# Nanobody design review: a GrdX family protein

The nanobody covers a patch of a GrdX family protein from Proteinivorax where a helix lies beside an exposed strand edge, with charged residues around the rim.

Target sequence: MEKIIITNNSKVNDFFVKECDKENVNLKFVDSLPEVLLTARDKIHEGYKLVNHPLASSIKPYKNLFKTVVVTQSDKNLDYFSLSVMEAAINKSKDFEKDVFITPQIEEDYKLIDLEMFKGCLK

Starting nanobody: DVQLQASGGGSVQAGGSLRLSCVASQNILSFGGMGWYRQVPGSQRERVALISRTKTYYAGSVEGRFTISRDNAKNSIYLQMNNLKPEDSAVYYCRAQVDRSYWGQGTQVTVSS

All structures and binding changes here are computational predictions, unconfirmed by experiment. Numbering is sequential along each chain and follows no antibody scheme.

Initially, binder Ser30 and Gly32 in CDR1 and Val98 in CDR3 pair with the target strand's backbone at Leu27 and Phe29. CDR2 covers the target helix at Asp14 and Val17, while binder Arg95 and Asp99 form salt bridges with target Asp21 and Lys43, respectively. Each variant mutates the working design, the best nanobody so far.

## 1. S30T and G32R

Together, S30T and G32R are computed to be unfavorable. Both original CDR1 residues hydrogen-bond to the target strand through their backbones, and the variant has no reliable pose. Arginine may be hard to accommodate where glycine lies so close to the target.

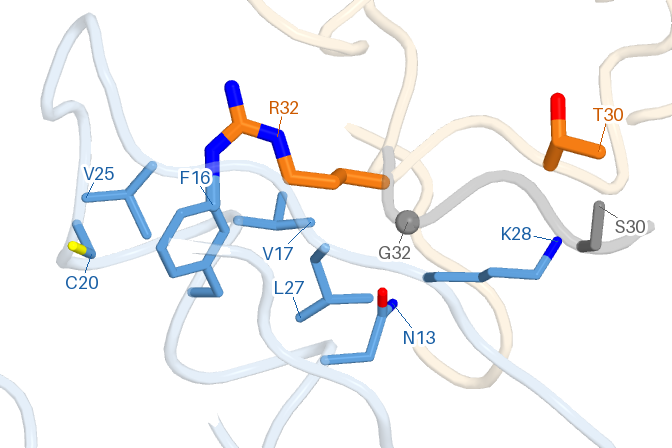
G32R and S30T near target Asn13, Leu27 and Lys28, with old side chains gray, new ones orange and target residues blue. In every panel, a dashed line is a polar contact in that particular model; the description keeps to bonds found in a majority of the models.

## 2. G33S, V98T and D99A

Computed binding goes down with G33S, V98T and D99A, and the nanobody's placement becomes uncertain. Binder Gly33 only grazes target Val17, while Val98 pairs with target Leu27. Alanine cannot keep Asp99's salt bridge to target Lys43, a plausible cost that is not tested alone.

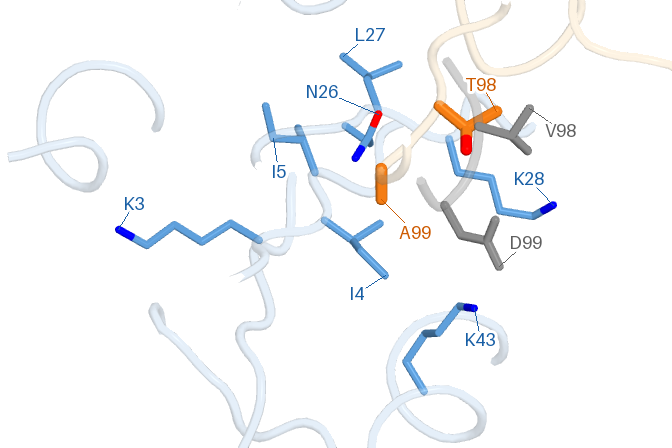
D99A and V98T, overlaid on the earlier pose, near target Leu27 and Lys43.

## 3. K55S and V98T

The pair K55S and V98T is predicted to be helpful and joins the working design. Binder Ser55 still rests against target Asp14, and Thr98 keeps the backbone bond to target Leu27. Binder Asp99 gains packing against target Ile4 and Lys43, although CDR2's Arg53 and Tyr57 lose some helix contacts. Better seating of CDR3 may explain the gain, but neither mutation can take sole credit.

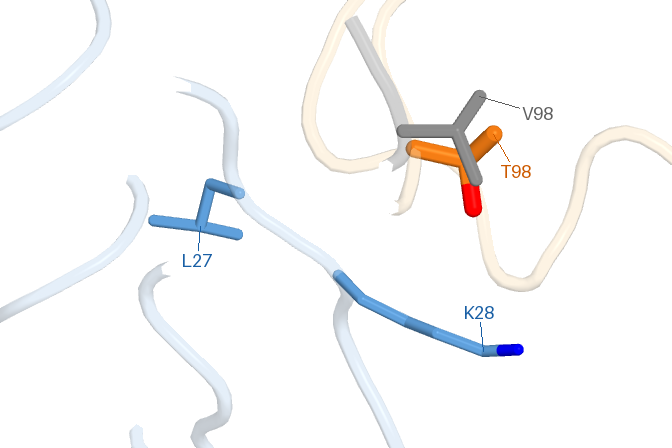
V98T beside target Leu27 and Lys28.

## 4. S55T and R95M

With S55T and R95M, computed binding goes down sharply. No dependable pose shows how threonine replaces serine against target Asp14. Methionine removes the charge that pairs CDR3's Arg95 with target Asp21, which may contribute to the loss.

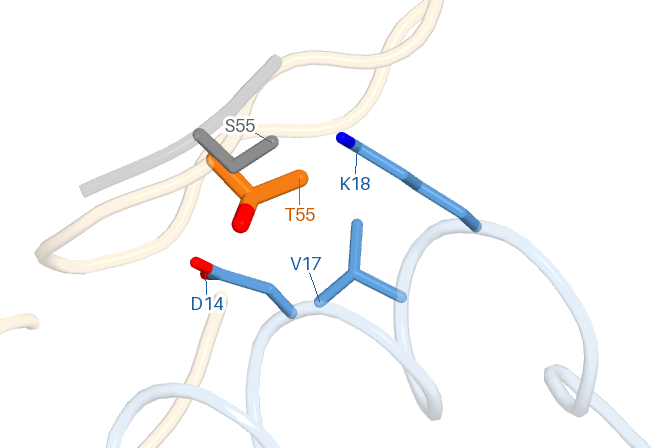
S55T, overlaid on the earlier pose, near target Asp14, Val17 and Lys18.

## 5. G32V and R100N

G32V with R100N is computed to be unfavorable. Binder Val32 packs against target Phe16 and Leu27 but gives up glycine's backbone bond to Leu27, and binder Ser30 loses its bond to target Phe29. Binder position 100 is peripheral with either side chain. The added hydrophobic contact seems a poor trade for strand pairing.

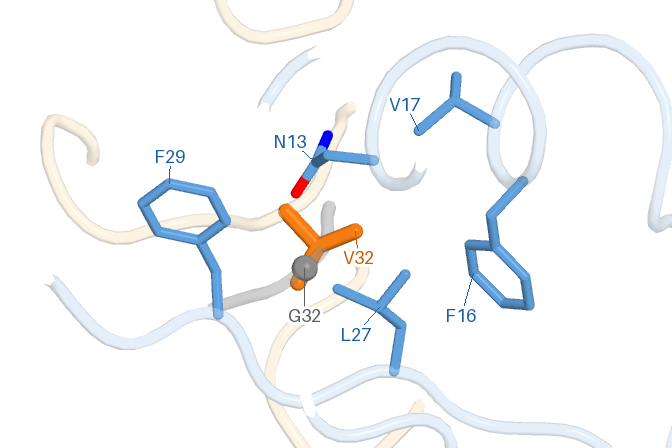
G32V among target Asn13, Phe16 and Leu27.

## 6. S30T, G33A and Q97N

Combining S30T, G33A and Q97N is computed to be strongly favorable, and all three are carried forward. Binder Thr30 keeps the backbone bond to target Phe29 and adds packing on Lys28, while binder Ala33 brushes the helix. Like the glutamine it replaces, Asn97 lies against target Phe16, but it also hydrogen-bonds to target Asn26 and the backbone of Val25 and Leu27. Binder Ser52 loses its bond to target Asp14. A shorter amide may suit the strand's exposed polar groups, though the mutations' contributions are not separated.

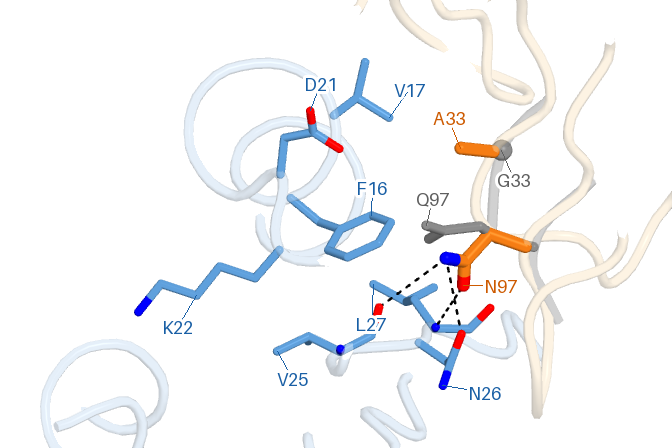
Q97N and G33A near target Phe16, Val17, Val25, Asn26 and Leu27.

## 7. S55N, T56N and R95K

S55N, T56N and R95K are predicted to be harmful together. Binder Asn55 keeps serine's hydrogen bond to target Asp14 but not its packing. Binder Thr56 and Arg95 make only glancing contacts in the working design, the latter now with target Glu23, and their replacements make no stable ones. These small differences do not clearly explain the decline.

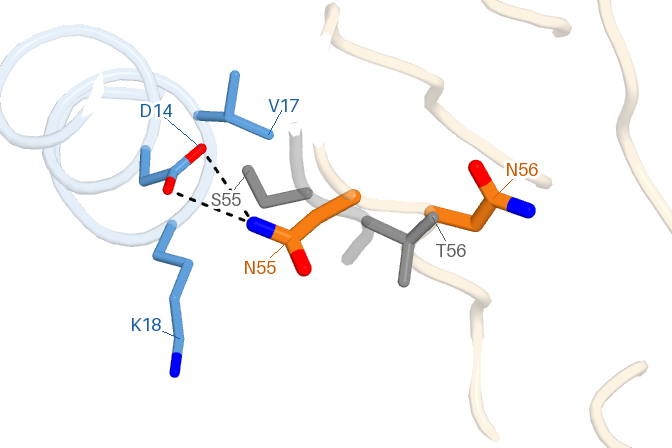
S55N and T56N near target Asp14, Val17 and Lys18.

## 8. G32V and D99N

Computed binding goes far down with G32V and D99N, and no trustworthy pose emerges. Valine may again disturb pairing with target Leu27, while asparagine lacks the charge for a salt bridge to target Lys43.

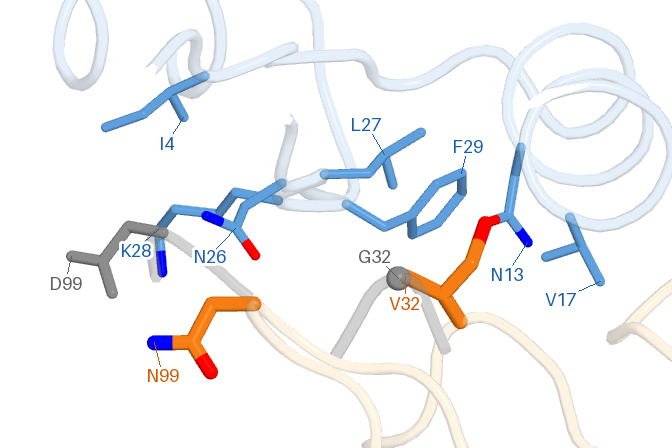
G32V and D99N near target Ile4, Asn13 and Leu27.

## 9. T30G, A33G and N97Q

The set T30G, A33G and N97Q is predicted to be harmless but no better, so the working design stands. Binder Gly30 retains the backbone bond to target Phe29 without packing on Lys28, and binder position 33 stays marginal. Binder Gln97 keeps contact with target Phe16 and Val25 but loses Asn26 and Leu27. A new salt bridge from binder Arg45 to target Glu23 may compensate. Evidently Ala33 and Asn97 are not indispensable, which cautions against crediting Asn97 alone for variant 6.

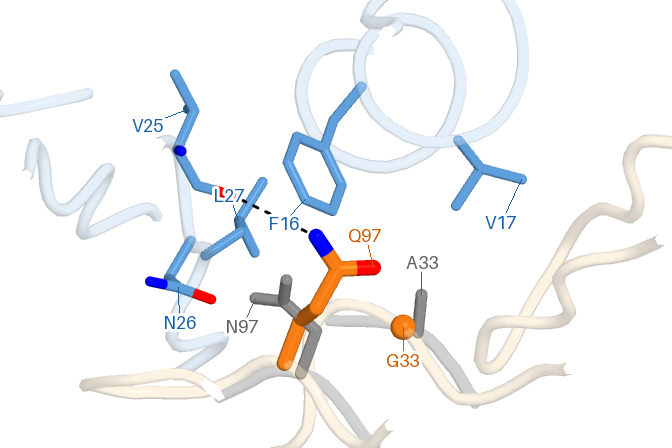
N97Q and A33G near target Phe16, Val25 and Asn26.

## 10. S55R, D99E and R100S

S55R, D99E and R100S leave computed binding about level and are not adopted. Binder Arg55 replaces a hydrogen bond to target Asp14 with a salt bridge, but approaches target Lys18. Binder Glu99 bridges to target Lys28 as well as Lys43, but nears target Glu46. Binder position 100 remains peripheral. Repulsion between like charges may cancel the new attractions.

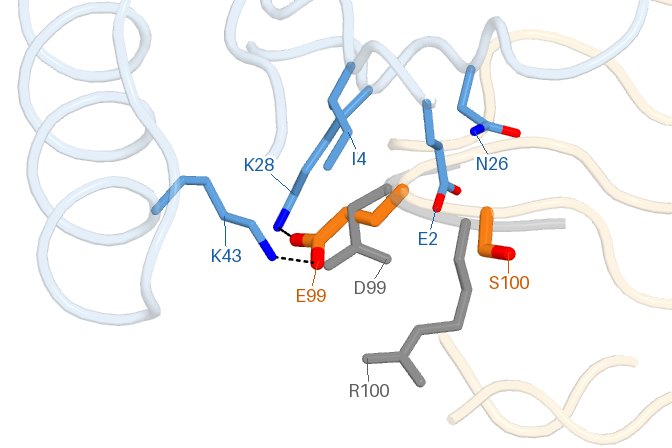
D99E and R100S near target Glu2, Lys28 and Lys43.

## 11. G32N and R53V

G32N with R53V is computed to be roughly neutral, leaving the working design unchanged. Binder Asn32 hydrogen-bonds to target Asn13 and touches Leu27, but CDR1's backbone bonds to the strand disappear. Binder Val53 loses arginine's contacts with target Phe29 and Asp31. Gains elsewhere, including a salt bridge from binder Arg45 to target Glu23, may offset this.

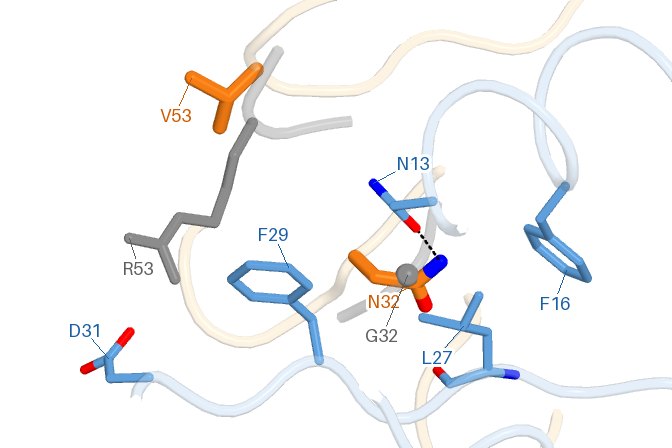
G32N and R53V near target Asn13, Leu27, Phe29 and Asp31.

## 12. G32Y and N97R

G32Y and N97R are jointly predicted to be harmful. Binder Tyr32 lies against target Leu27 and Lys28 without glycine's backbone bonds, and binder Arg97 reaches the target backbone at Cys20, Lys22 and Val25. Binder Thr30 and Thr98 lose their strand pairing, although Phe31 takes over the bond to target Phe29. The bulkier residues appear to displace the loops.

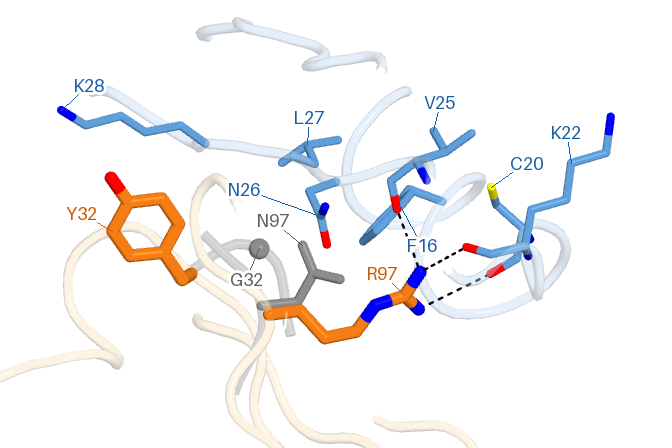
N97R and G32Y near target Phe16, Cys20, Lys22 and Leu27.

## 13. T54S and R95G

Introducing T54S and R95G is computed to be strongly unfavorable. Binder Ser54 preserves the hydrogen bond to target Asp14, and Gly95 gives up only a faint contact with target Glu23. Elsewhere, binder Thr30 loses its packing on target Lys28, and binder Asn97 its bond to target Val25. These changes seem small for such a drop, so Arg95 may support the shape of CDR3, which flexible glycine could loosen.

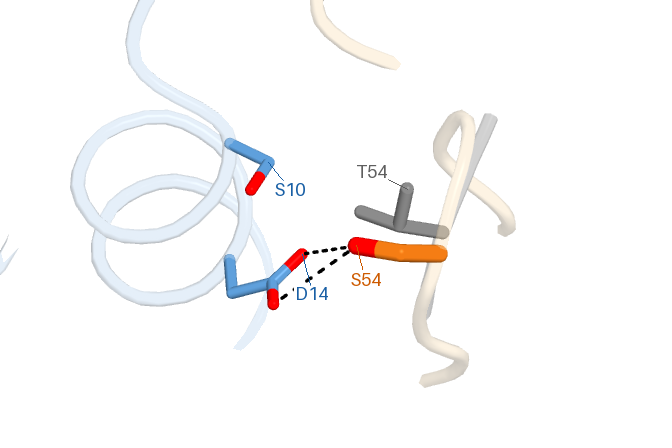
T54S beside target Ser10 and Asp14.

## 14. T30R, S55G and T98L

With T30R, S55G and T98L, computed binding goes down steeply, and the pose is too uncertain to read. Glycine removes the side chain facing target Asp14. Both replaced threonines pair with the target strand, and their beta-branched shape may help keep the backbone extended.

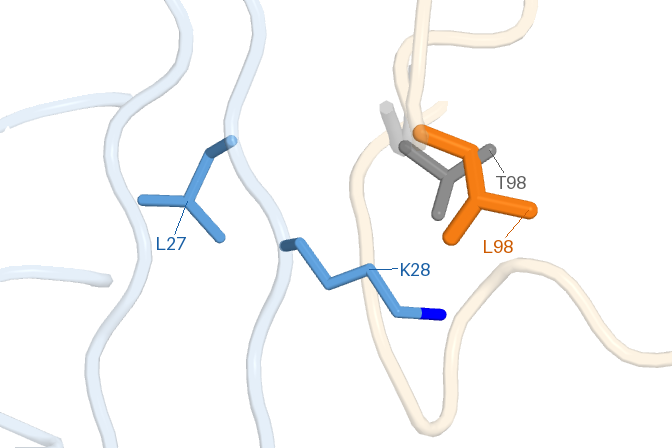
T98L beside target Leu27 and Lys28.

## 15. S55G, N97L and T98L

S55G, N97L and T98L are predicted to be very harmful, with no credible pose. Leucine lacks the amide that binder Asn97 offers the target strand. However, S55G and T98L also appear in variant 14 and could account for the loss.

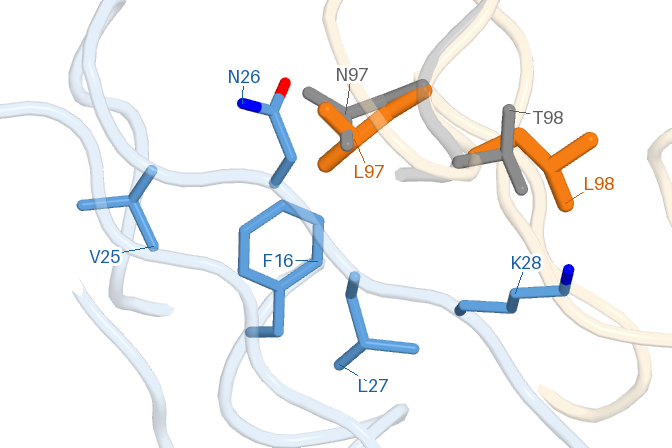
N97L and T98L, overlaid on the earlier pose, near target Phe16, Asn26 and Leu27.

## 16. S52I and D99Y

The combination of S52I and D99Y is computed to be highly unfavorable, and the complex cannot be modelled reliably. Isoleucine may crowd the helix that binder Ser52 only skims, and tyrosine forfeits the salt bridge to target Lys43.

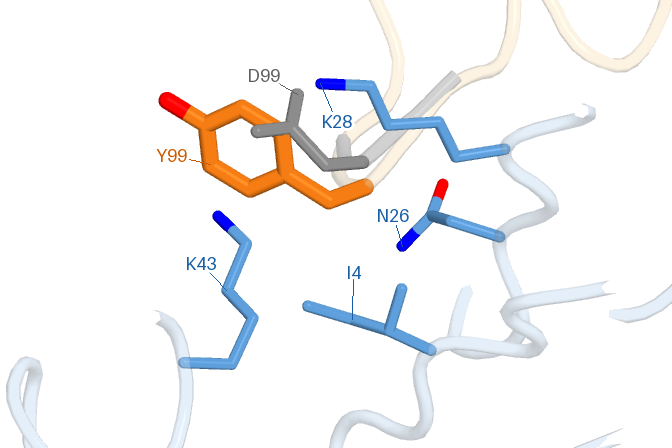
D99Y, overlaid on the earlier pose, near target Ile4, Lys28 and Lys43.

## The resulting design and what the target wants

Variant 6 is the best overall, carrying S30T, G33A, K55S, Q97N and V98T. Its predicted binding is far better than that of the starting nanobody, with moderate confidence in the modelled interface.

Final sequence: DVQLQASGGGSVQAGGSLRLSCVASQNILTFGAMGWYRQVPGSQRERVALISRTSTYYAGSVEGRFTISRDNAKNSIYLQMNNLKPEDSAVYYCRANTDRSYWGQGTQVTVSS

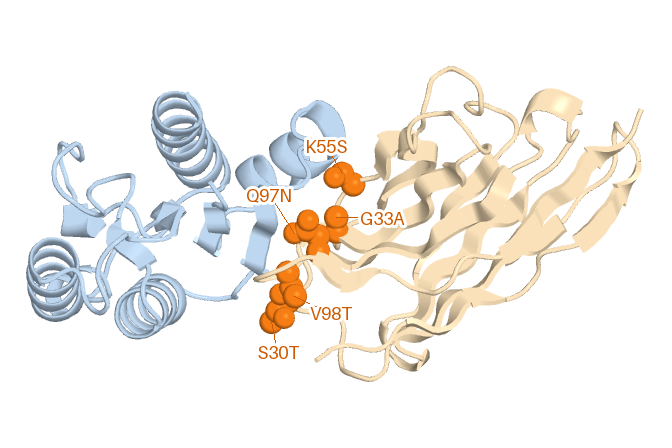
The final complex, with the target pale blue, the binder pale orange and side chains that differ from the start as orange spheres.

The predictions favor backbone pairing with target Leu27 and Phe29 through binder positions 30, 32 and 98. Threonine suits 30 and 98, though glycine is tolerated at 30. Glycine is the safest choice at 32, where asparagine is tolerated in one combination. At 97, the predictions favor an amide side chain, asparagine or glutamine, against target Phe16 and the strand edge.

Around this core, they favor small hydroxyl side chains at binder positions 54 and 55 facing target Asp14, an acidic residue at 99 facing target Lys43, and arginine at 95. Extra salt bridges near like charges bring no computed gain. The changes to avoid are valine, arginine or tyrosine at 32, leucine at 97 or 98, glycine at 55, isoleucine at 52, an uncharged residue at 99 and replacement of Arg95, although each warning rests on variants with more than one mutation.